The target is a thioesterase, with this sequence: MSSIFDLHIQVQPHHIDALGHVNNVMYVQWMQDVAAAHVETLGVGVTKYLELKHAMVAVEHHVQYRKAAFEGEQIVLRTWLDDINALYSFRQYVFFRPSDQTVLFVGNTKWACIEIATGRPKRMSPTFTHAYKPLDSSINPYDFTVSYA

The starting minibinder has this sequence: GKEAQKQYVKALPIQLQIQALRILAKQHAGKPEAFEKEMDKKQKAYEKAVRKFAKEEGIGFTEDDIKEILDKTKKAGEEEMELVKDN

Computed backbone of the complex, before any changes:
Amino acid sequence: MSSIFDLHIQVQPHHIDALGHVNNVMYVQWMQDVAAAHVETLGVGVTKYLELKHAMVAVEHHVQYRKAAFEGEQIVLRTWLDDINALYSFRQYVFFRPSDQTVLFVGNTKWACIEIATGRPKRMSPTFTHAYKPLDSSINPYDFTVSYA
Amino acid sequence: GKEAQKQYVKALPIQLQIQALRILAKQHAGKPEAFEKEMDKKQKAYEKAVRKFAKEEGIGFTEDDIKEILDKTKKAGEEEMELVKDN
């Protein structure tokens, strides 16, 4: 299982705001999309959350809007786990246009483990933490010539 | 109160499952039969997980509450099927 994950998207008309480029709110939606896609691929998505009775919720996003993207463009949403402990996971994101390898957006999120029934903090189950591994320090996530499918 | 807690507990699994179905649809663009098979598999697993969670947590979900959760995600899956067919 991989600590790093790519989701390929094409910019659709509904992603575009009145200024003619991707709406900044859409990048935050894409952070949630690619994180969810990654955890589903790891086998620890919604049904596992319900089985284990805990879920990850975003506490804090830090984001930088680097370059505009336009309708019809292909974008790679790349995400990886930077760090994890029993209560938190720290996720990184870079969204880039592969045609010219331009960085469009950079972000990170602190995700907290909560008990679904109460919303209170809960320690992640071992099943979950075994699937969630931080990216190996030898891997350069900013090497856009590599694909993580 | 208990009703507010119940609505909170319903909302999160619904959001997560709808998002999972949207991602599945993106992975199956132009492949409606494969999408339908995988969507049905995911929905069945989700239904089983929701019913087990409701029973074990004793949150007071009625059958109407469970039906609402399942109907919302089923409707989302049907909407995604139309997008898969269009690609």

Every structure and outcome here is a computed prediction, and none comes from a binding experiment.

## Design 1: E56W

What does E56W do to predicted binding? It weakens it, so the starting binder remains the parent sequence, the best so far and the one that receives the next change.

In the binder's second helix, Glu56 lies against the target's Lys53 and forms a salt bridge with it. Tryptophan still touches Lys53 and also reaches the target's Ala117, but it has no charge to pair with the lysine. Binder residues Tyr8, Gln19 and Glu57 lose contacts too. The large ring apparently cannot repay what it disturbs.

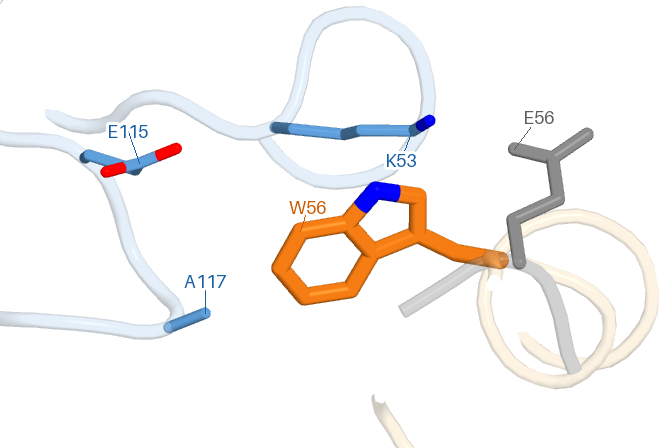
E56W is shown with the old side chain in gray, the new one in orange, and target residues Lys53, Glu115 and Ala117 in blue. The close-ups each come from a single predicted structure, whose polar contacts are dashed; the text counts only contacts that most of the models share.

## Design 2: Q17Y

Is Q17Y good or bad for binding? Bad, according to the prediction, and the change is dropped.

Gln17, in the binder's first helix, only grazes the target's Val46, and tyrosine does the same. The contacts do not explain the decline.

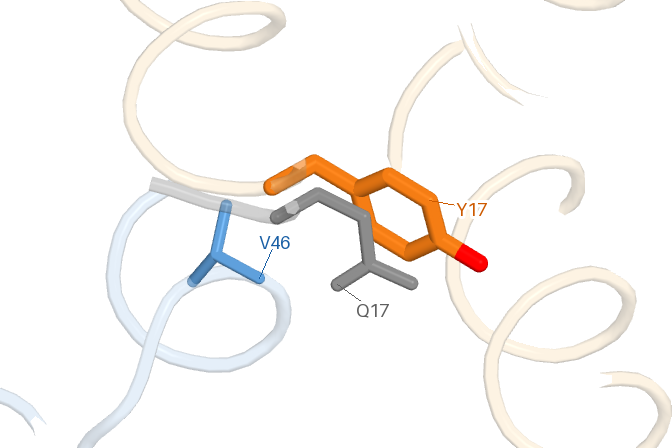
Q17Y is shown beside the target's Val46.

## Design 3: E57F

Is the binder weaker or stronger with E57F? It is predicted to be weaker, and the parent sequence stays.

Glu57, in the binder's second helix, has mixed surroundings: it makes a salt bridge with the target's Lys53 but sits near the like charge of the target's Glu115. Phenylalanine removes both the attraction and the repulsion, leaving Lys53 to rest against the target's Ala117. The binder's Gln19 also loses its hydrogen bond to the target backbone at Gln32, which suggests that fitting in the ring shifts other parts of the interface.

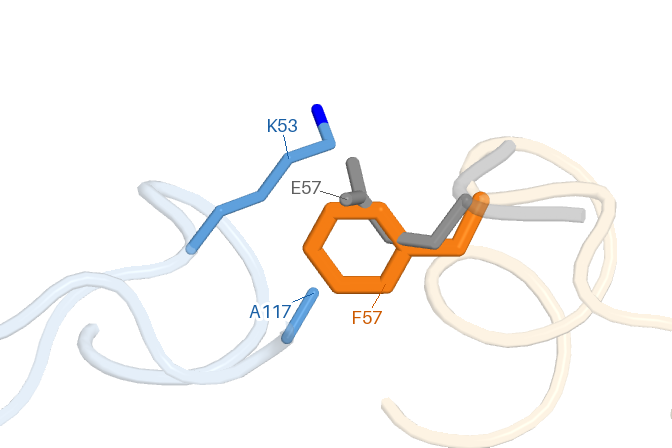
E57F is shown with the target's Lys53 and Ala117.

## Design 4: V9S

Is binding up, down or flat after V9S? Predicted binding is about flat, so the parent sequence keeps valine.

Val9, in the binder's first helix, makes a nonpolar contact with the target's Ala117. The smaller, polar serine instead hydrogen bonds to that residue's backbone. Nearby, binder residues Gln5, Tyr8 and Pro13 gain contacts with the target's Thr118, Ile114 and Ile116, respectively. This looks like an even trade, and it shows that added contacts need not improve a design.

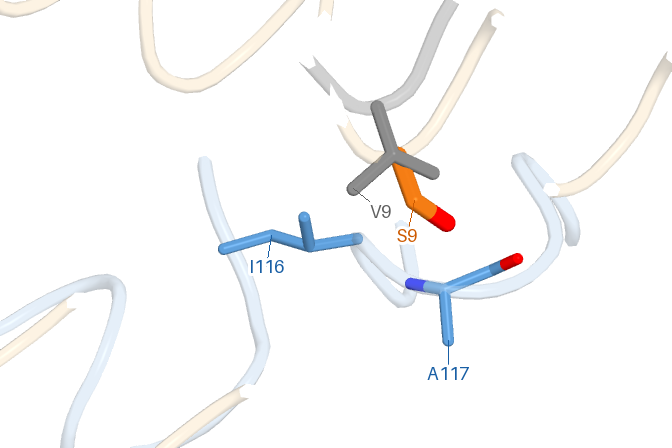
V9S is shown with the target's Ile116 and Ala117.

## Design 5: Q5L

How does the design with Q5L compare with the parent sequence? It is predicted to underperform it and is set aside.

Gln5, early in the binder's first helix, hydrogen bonds to the backbone of Ala117 in a target loop. Leucine's side chain cannot make that bond and leans on the target's Thr118 instead. The binder's Tyr8 and Val9 lose their hold on the same loop, and its Gln19 loses a hydrogen bond. Gln5 may therefore help position the whole helix.

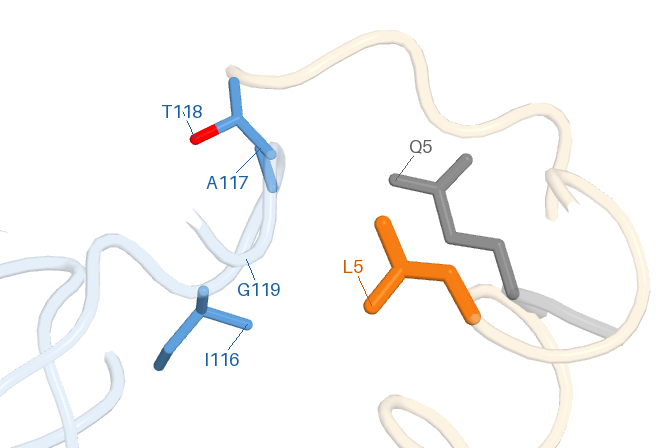
Q5L is shown with the old binder overlaid on the new pose, beside the target's Ile116, Ala117, Thr118 and Gly119.

## Design 6: E57Y

What does E57Y do to binding? It weakens the modelled binding, and Glu57 stays in the binder.

Tyrosine gives up the salt bridge to the target's Lys53, although it hydrogen bonds to that residue's backbone and touches both Lys53 and Ala117. Meanwhile, the binder's Tyr8 comes away from the target's Gly119, and the binder's Gln19 again loses its hydrogen bond. As with phenylalanine, a bulky ring seems to find local contacts at the expense of those elsewhere.

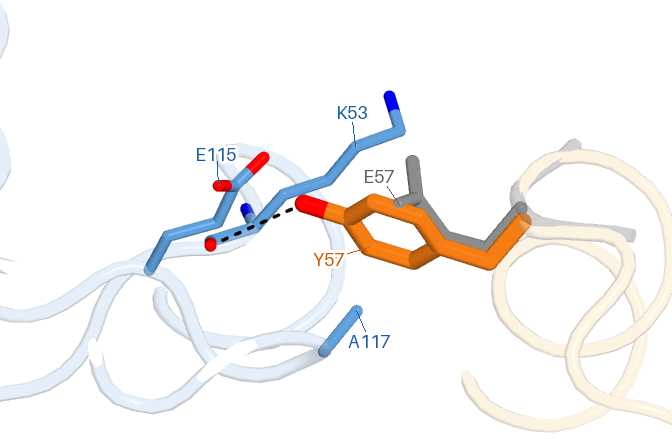
E57Y is shown with the target's Lys53, Glu115 and Ala117.

## Design 7: Y46F

Is Y46F good or bad for binding? The prediction says good, and this design becomes the parent sequence.

Tyr46, in the binder's second helix, rests on Val46 and Leu50 of a target helix. Phenylalanine keeps both contacts and lacks only the hydroxyl group. A plain ring plausibly suits this nonpolar patch better, since burying a hydroxyl without a partner is costly. Elsewhere, the binder's Phe53 now reaches the target's Ala117, and the binder's Leu83 meets the target's His14.

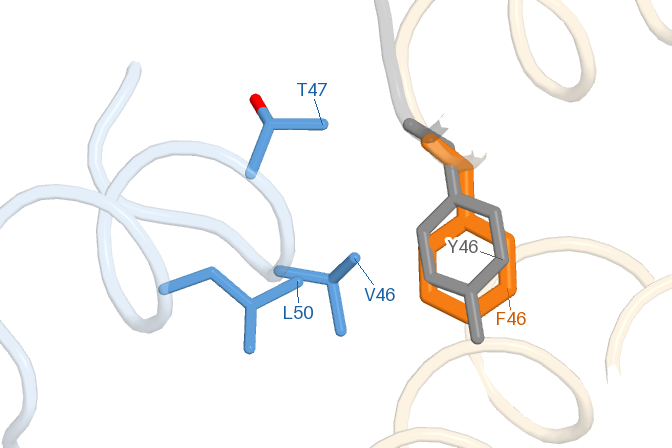
Y46F is shown with the target's Val46, Thr47 and Leu50.

## Design 8: P13L

Does P13L make the binder weaker or stronger? Stronger, as computed, so the change joins Y46F in the parent sequence.

Both proline and leucine at this first-helix position touch the target's Leu50. Proline, however, lacks the backbone hydrogen that helps hold a helix together, whereas leucine fits helices well. Farther along, the binder's Gln19 gains hydrogen bonds to the target's Gln29 and Asp33, and the binder's Arg22 settles against Gln29. A more regular helix may present these side chains better.

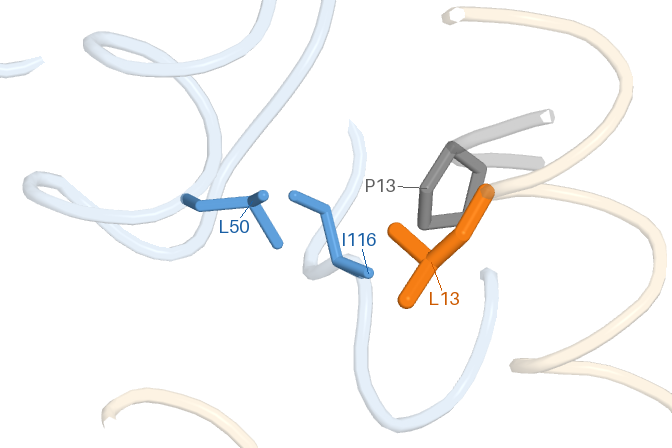
P13L is shown with the target's Leu50 and Ile116.

## Design 9: E56D

Does binding go up, go down or stay flat after E56D? It is expected to stay about flat, and the change is not kept.

Aspartate is one carbon shorter than glutamate, yet it preserves both the contact and the salt bridge with the target's Lys53. The binder's neighboring Glu57 loses its own bridge at no evident cost. Taken with E56W, this suggests that charge matters more than exact reach at position 56.

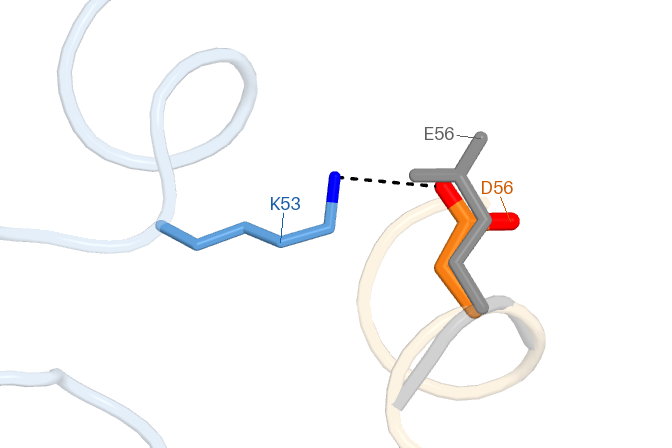
E56D is shown beside the target's Lys53.

## Design 10: N87Q

How does the binder fare with N87Q? It is predicted to roughly match the parent sequence, which stays as it is.

Asn87 ends the binder in a loop and only brushes the target's Gln12. The longer glutamine also brushes the target's Gln10. Such glancing contacts from similar amides probably contribute little either way.

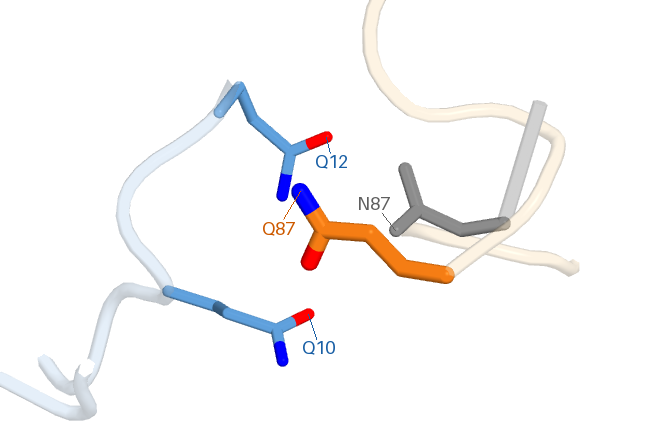
N87Q is shown with the target's Gln10 and Gln12.

## Design 11: Q19T

What does Q19T do to binding? It is predicted to weaken it, so glutamine is retained.

From the binder's first helix, Gln19 hydrogen bonds to the target's Gln29 and Asp33 and lies against its Gln32 and Ala36. Threonine manages only a faint touch on Ala36, and the binder's Arg22 loses contact with Gln29. Although threonine is also polar, it appears too short to reach these partners on the target helix.

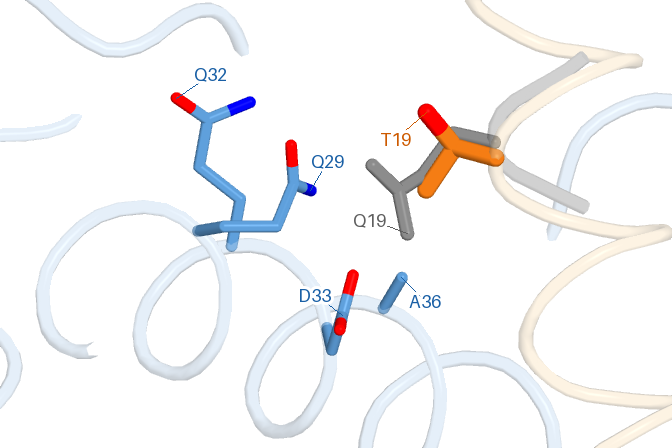
Q19T is shown with the target's Gln29, Gln32, Asp33 and Ala36.

## Design 12: E57I

Is E57I good or bad for binding? It is bad for predicted binding, and the parent sequence is unchanged.

Isoleucine touches the target's Lys53 and Ala117 but cannot form the salt bridge that glutamate makes. As it takes up contact with Ala117, the binder's Phe53 loses its own. Like the aromatic replacements, it may intrude where the binder already fits against this target loop.

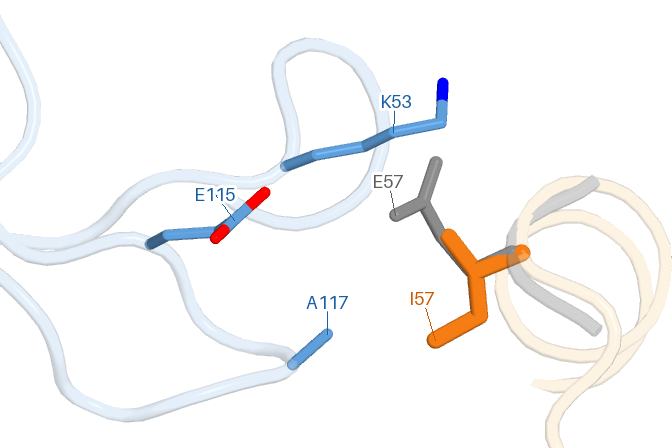
E57I is shown with the target's Lys53, Glu115 and Ala117.

## Design 13: E57W

Is the binder weaker or stronger with E57W? It is predicted to be far weaker, and the change is discarded.

Tryptophan abandons the target's Lys53 and lies against Ala117. Over in the binder's first helix, Gln19 loses its hydrogen bond to the target's Gln29, while Arg22 loses both its contact with Gln29 and a salt bridge to the target's Asp33. The largest side chain seems to unsettle polar contacts well beyond its own surroundings.

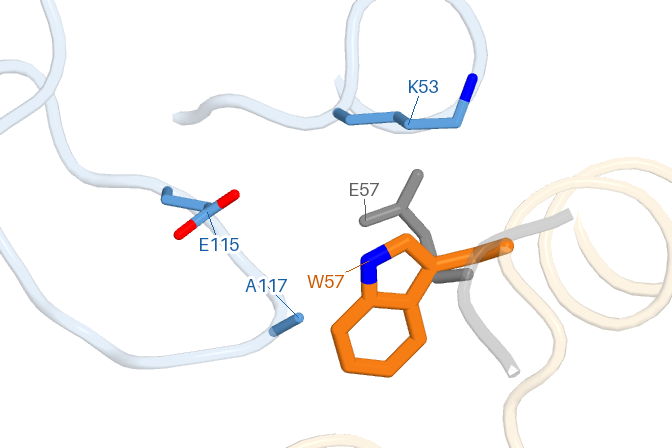
E57W is shown with the target's Lys53, Glu115 and Ala117.

## Design 14: I23A

Is binding up, down or flat after I23A? Computed binding is up, and the change enters the parent sequence alongside Y46F and P13L.

Ile23, in the binder's first helix, touches the target's Asp33, Ala36 and Ala37. Alanine keeps only Ala36 and Ala37, but binder residues Ala20, Lys26 and Gln27 gain contacts with the target's Glu40, Leu7 and Ala37, respectively. A smaller side chain probably lets the helices sit closer. The design improves even though the binder's Gln19 loses its hydrogen bonds to the target's Gln29 and Asp33 and its contact with Ala36.

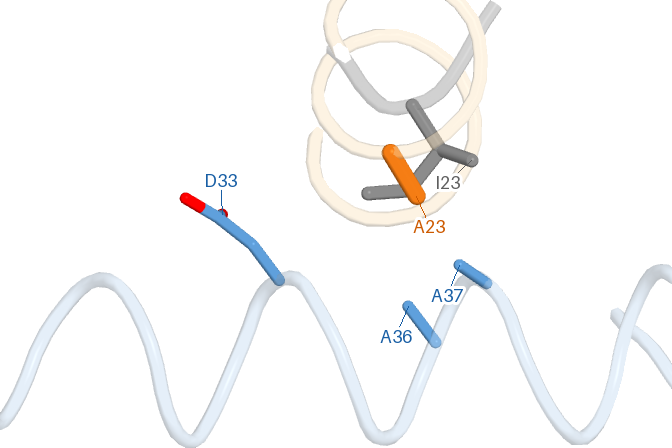
I23A is shown with the target's Asp33, Ala36 and Ala37.

## Design 15: A49Y

How does the design with A49Y compare with the parent sequence? It is predicted to perform about equally, so alanine stays.

Ala49, in the binder's second helix, touches the target's Leu50. Tyrosine keeps that contact and extends to the target's Thr47 and Glu51, but the binder's Leu16 parts from the target's Val46. The gain and the loss may simply cancel.

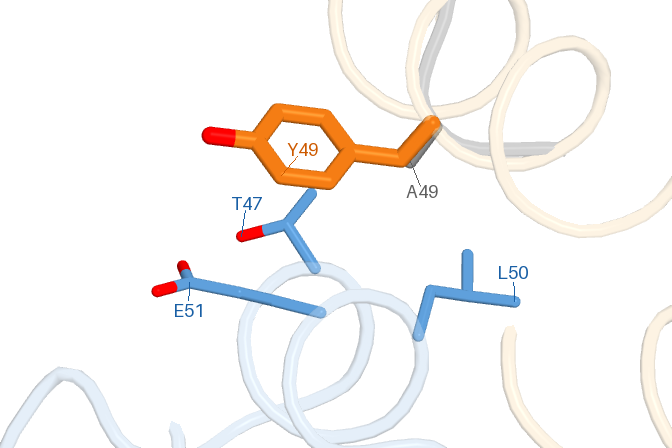
A49Y is shown with the target's Thr47, Leu50 and Glu51.

## Design 16: E57V

What does E57V do to binding? Nothing notable: predicted binding holds steady, and the change is not carried forward.

Valine stays against the target's Lys53, giving up both the salt bridge and the repulsion from the target's Glu115. Unlike the larger replacements, it does not press on the target's Ala117. Bulk may thus explain their declines better than lost charge does, although valine is tested in a parent sequence that they did not share.

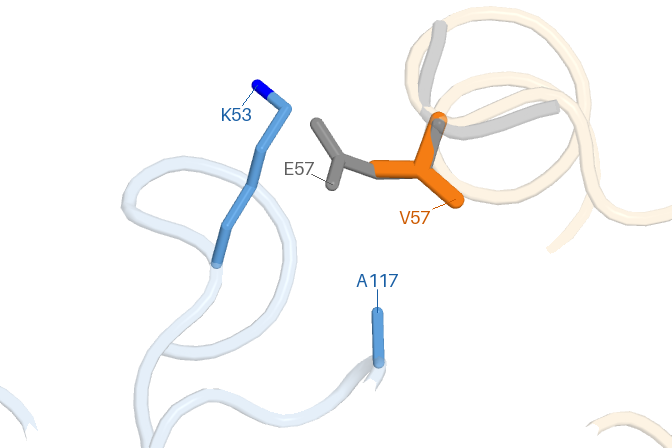
E57V is shown with the target's Lys53 and Ala117.

## Design 17: L83I

Is L83I good or bad for binding? Neither, by the prediction, and the parent sequence keeps leucine.

Leu83, in the binder's third helix, rests against the target's His14, and isoleucine does likewise. The two are equal in size and both nonpolar, and this contact seems indifferent to where the side chain branches.

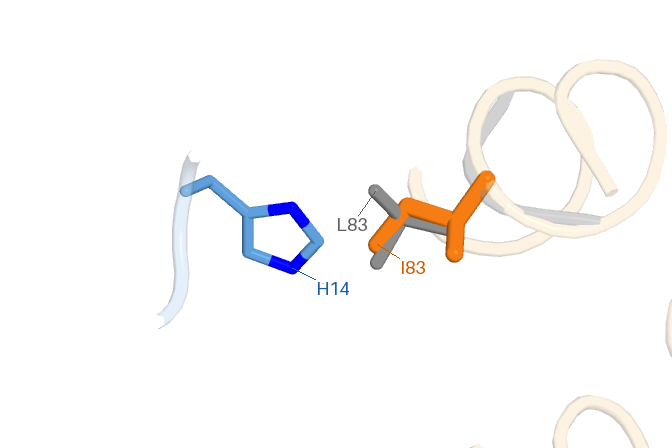
L83I is shown beside the target's His14.

## What the target asks of a binder

The best design overall is Design 14, which combines P13L, I23A and Y46F. It is predicted to bind far better than the starting binder, and its interface is modelled with confidence.

Its sequence is: GKEAQKQYVKALLIQLQIQALRALAKQHAGKPEAFEKEMDKKQKAFEKAVRKFAKEEGIGFTEDDIKEILDKTKKAGEEEMELVKDN

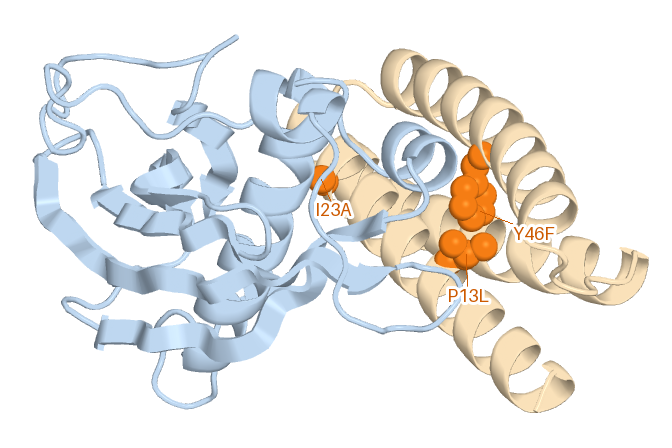
The whole final complex is shown with the target in pale blue, the binder in pale orange, and the side chains changed by P13L, I23A and Y46F as orange spheres.

The predictions favor nonpolar side chains over the target's Val46, Tyr49 and Leu50, supplied by the binder's Leu13, Leu16, Phe46, Ala49 and Phe53. Leucine is preferred to proline at position 13, and phenylalanine to tyrosine at 46. Opposite the target's Ala36 and Ala37, they favor a small residue at binder position 23. With alanine there, the binder's Lys26 forms a salt bridge with the target's Asp33, and its Gln27 hydrogen bonds to the target's Thr41.

Around this core, the predictions favor glutamine at binder positions 5 and 19, where it can hydrogen bond to the target's Ala117 backbone and Gln32, and an acidic residue at 56 to pair with the target's Lys53. The binder's Lys42 also pairs with the target's Glu40, though no change tests its importance. Binder positions 9, 49, 83 and 87 each tolerate the one alternative tried.

The predictions argue against trading the binder's Gln5 for a nonpolar residue, shortening Gln19, or putting a large hydrophobic side chain at 56 or 57. At 57 they favor glutamate or the compact valine over isoleucine and the aromatic residues, with tryptophan the one most to avoid.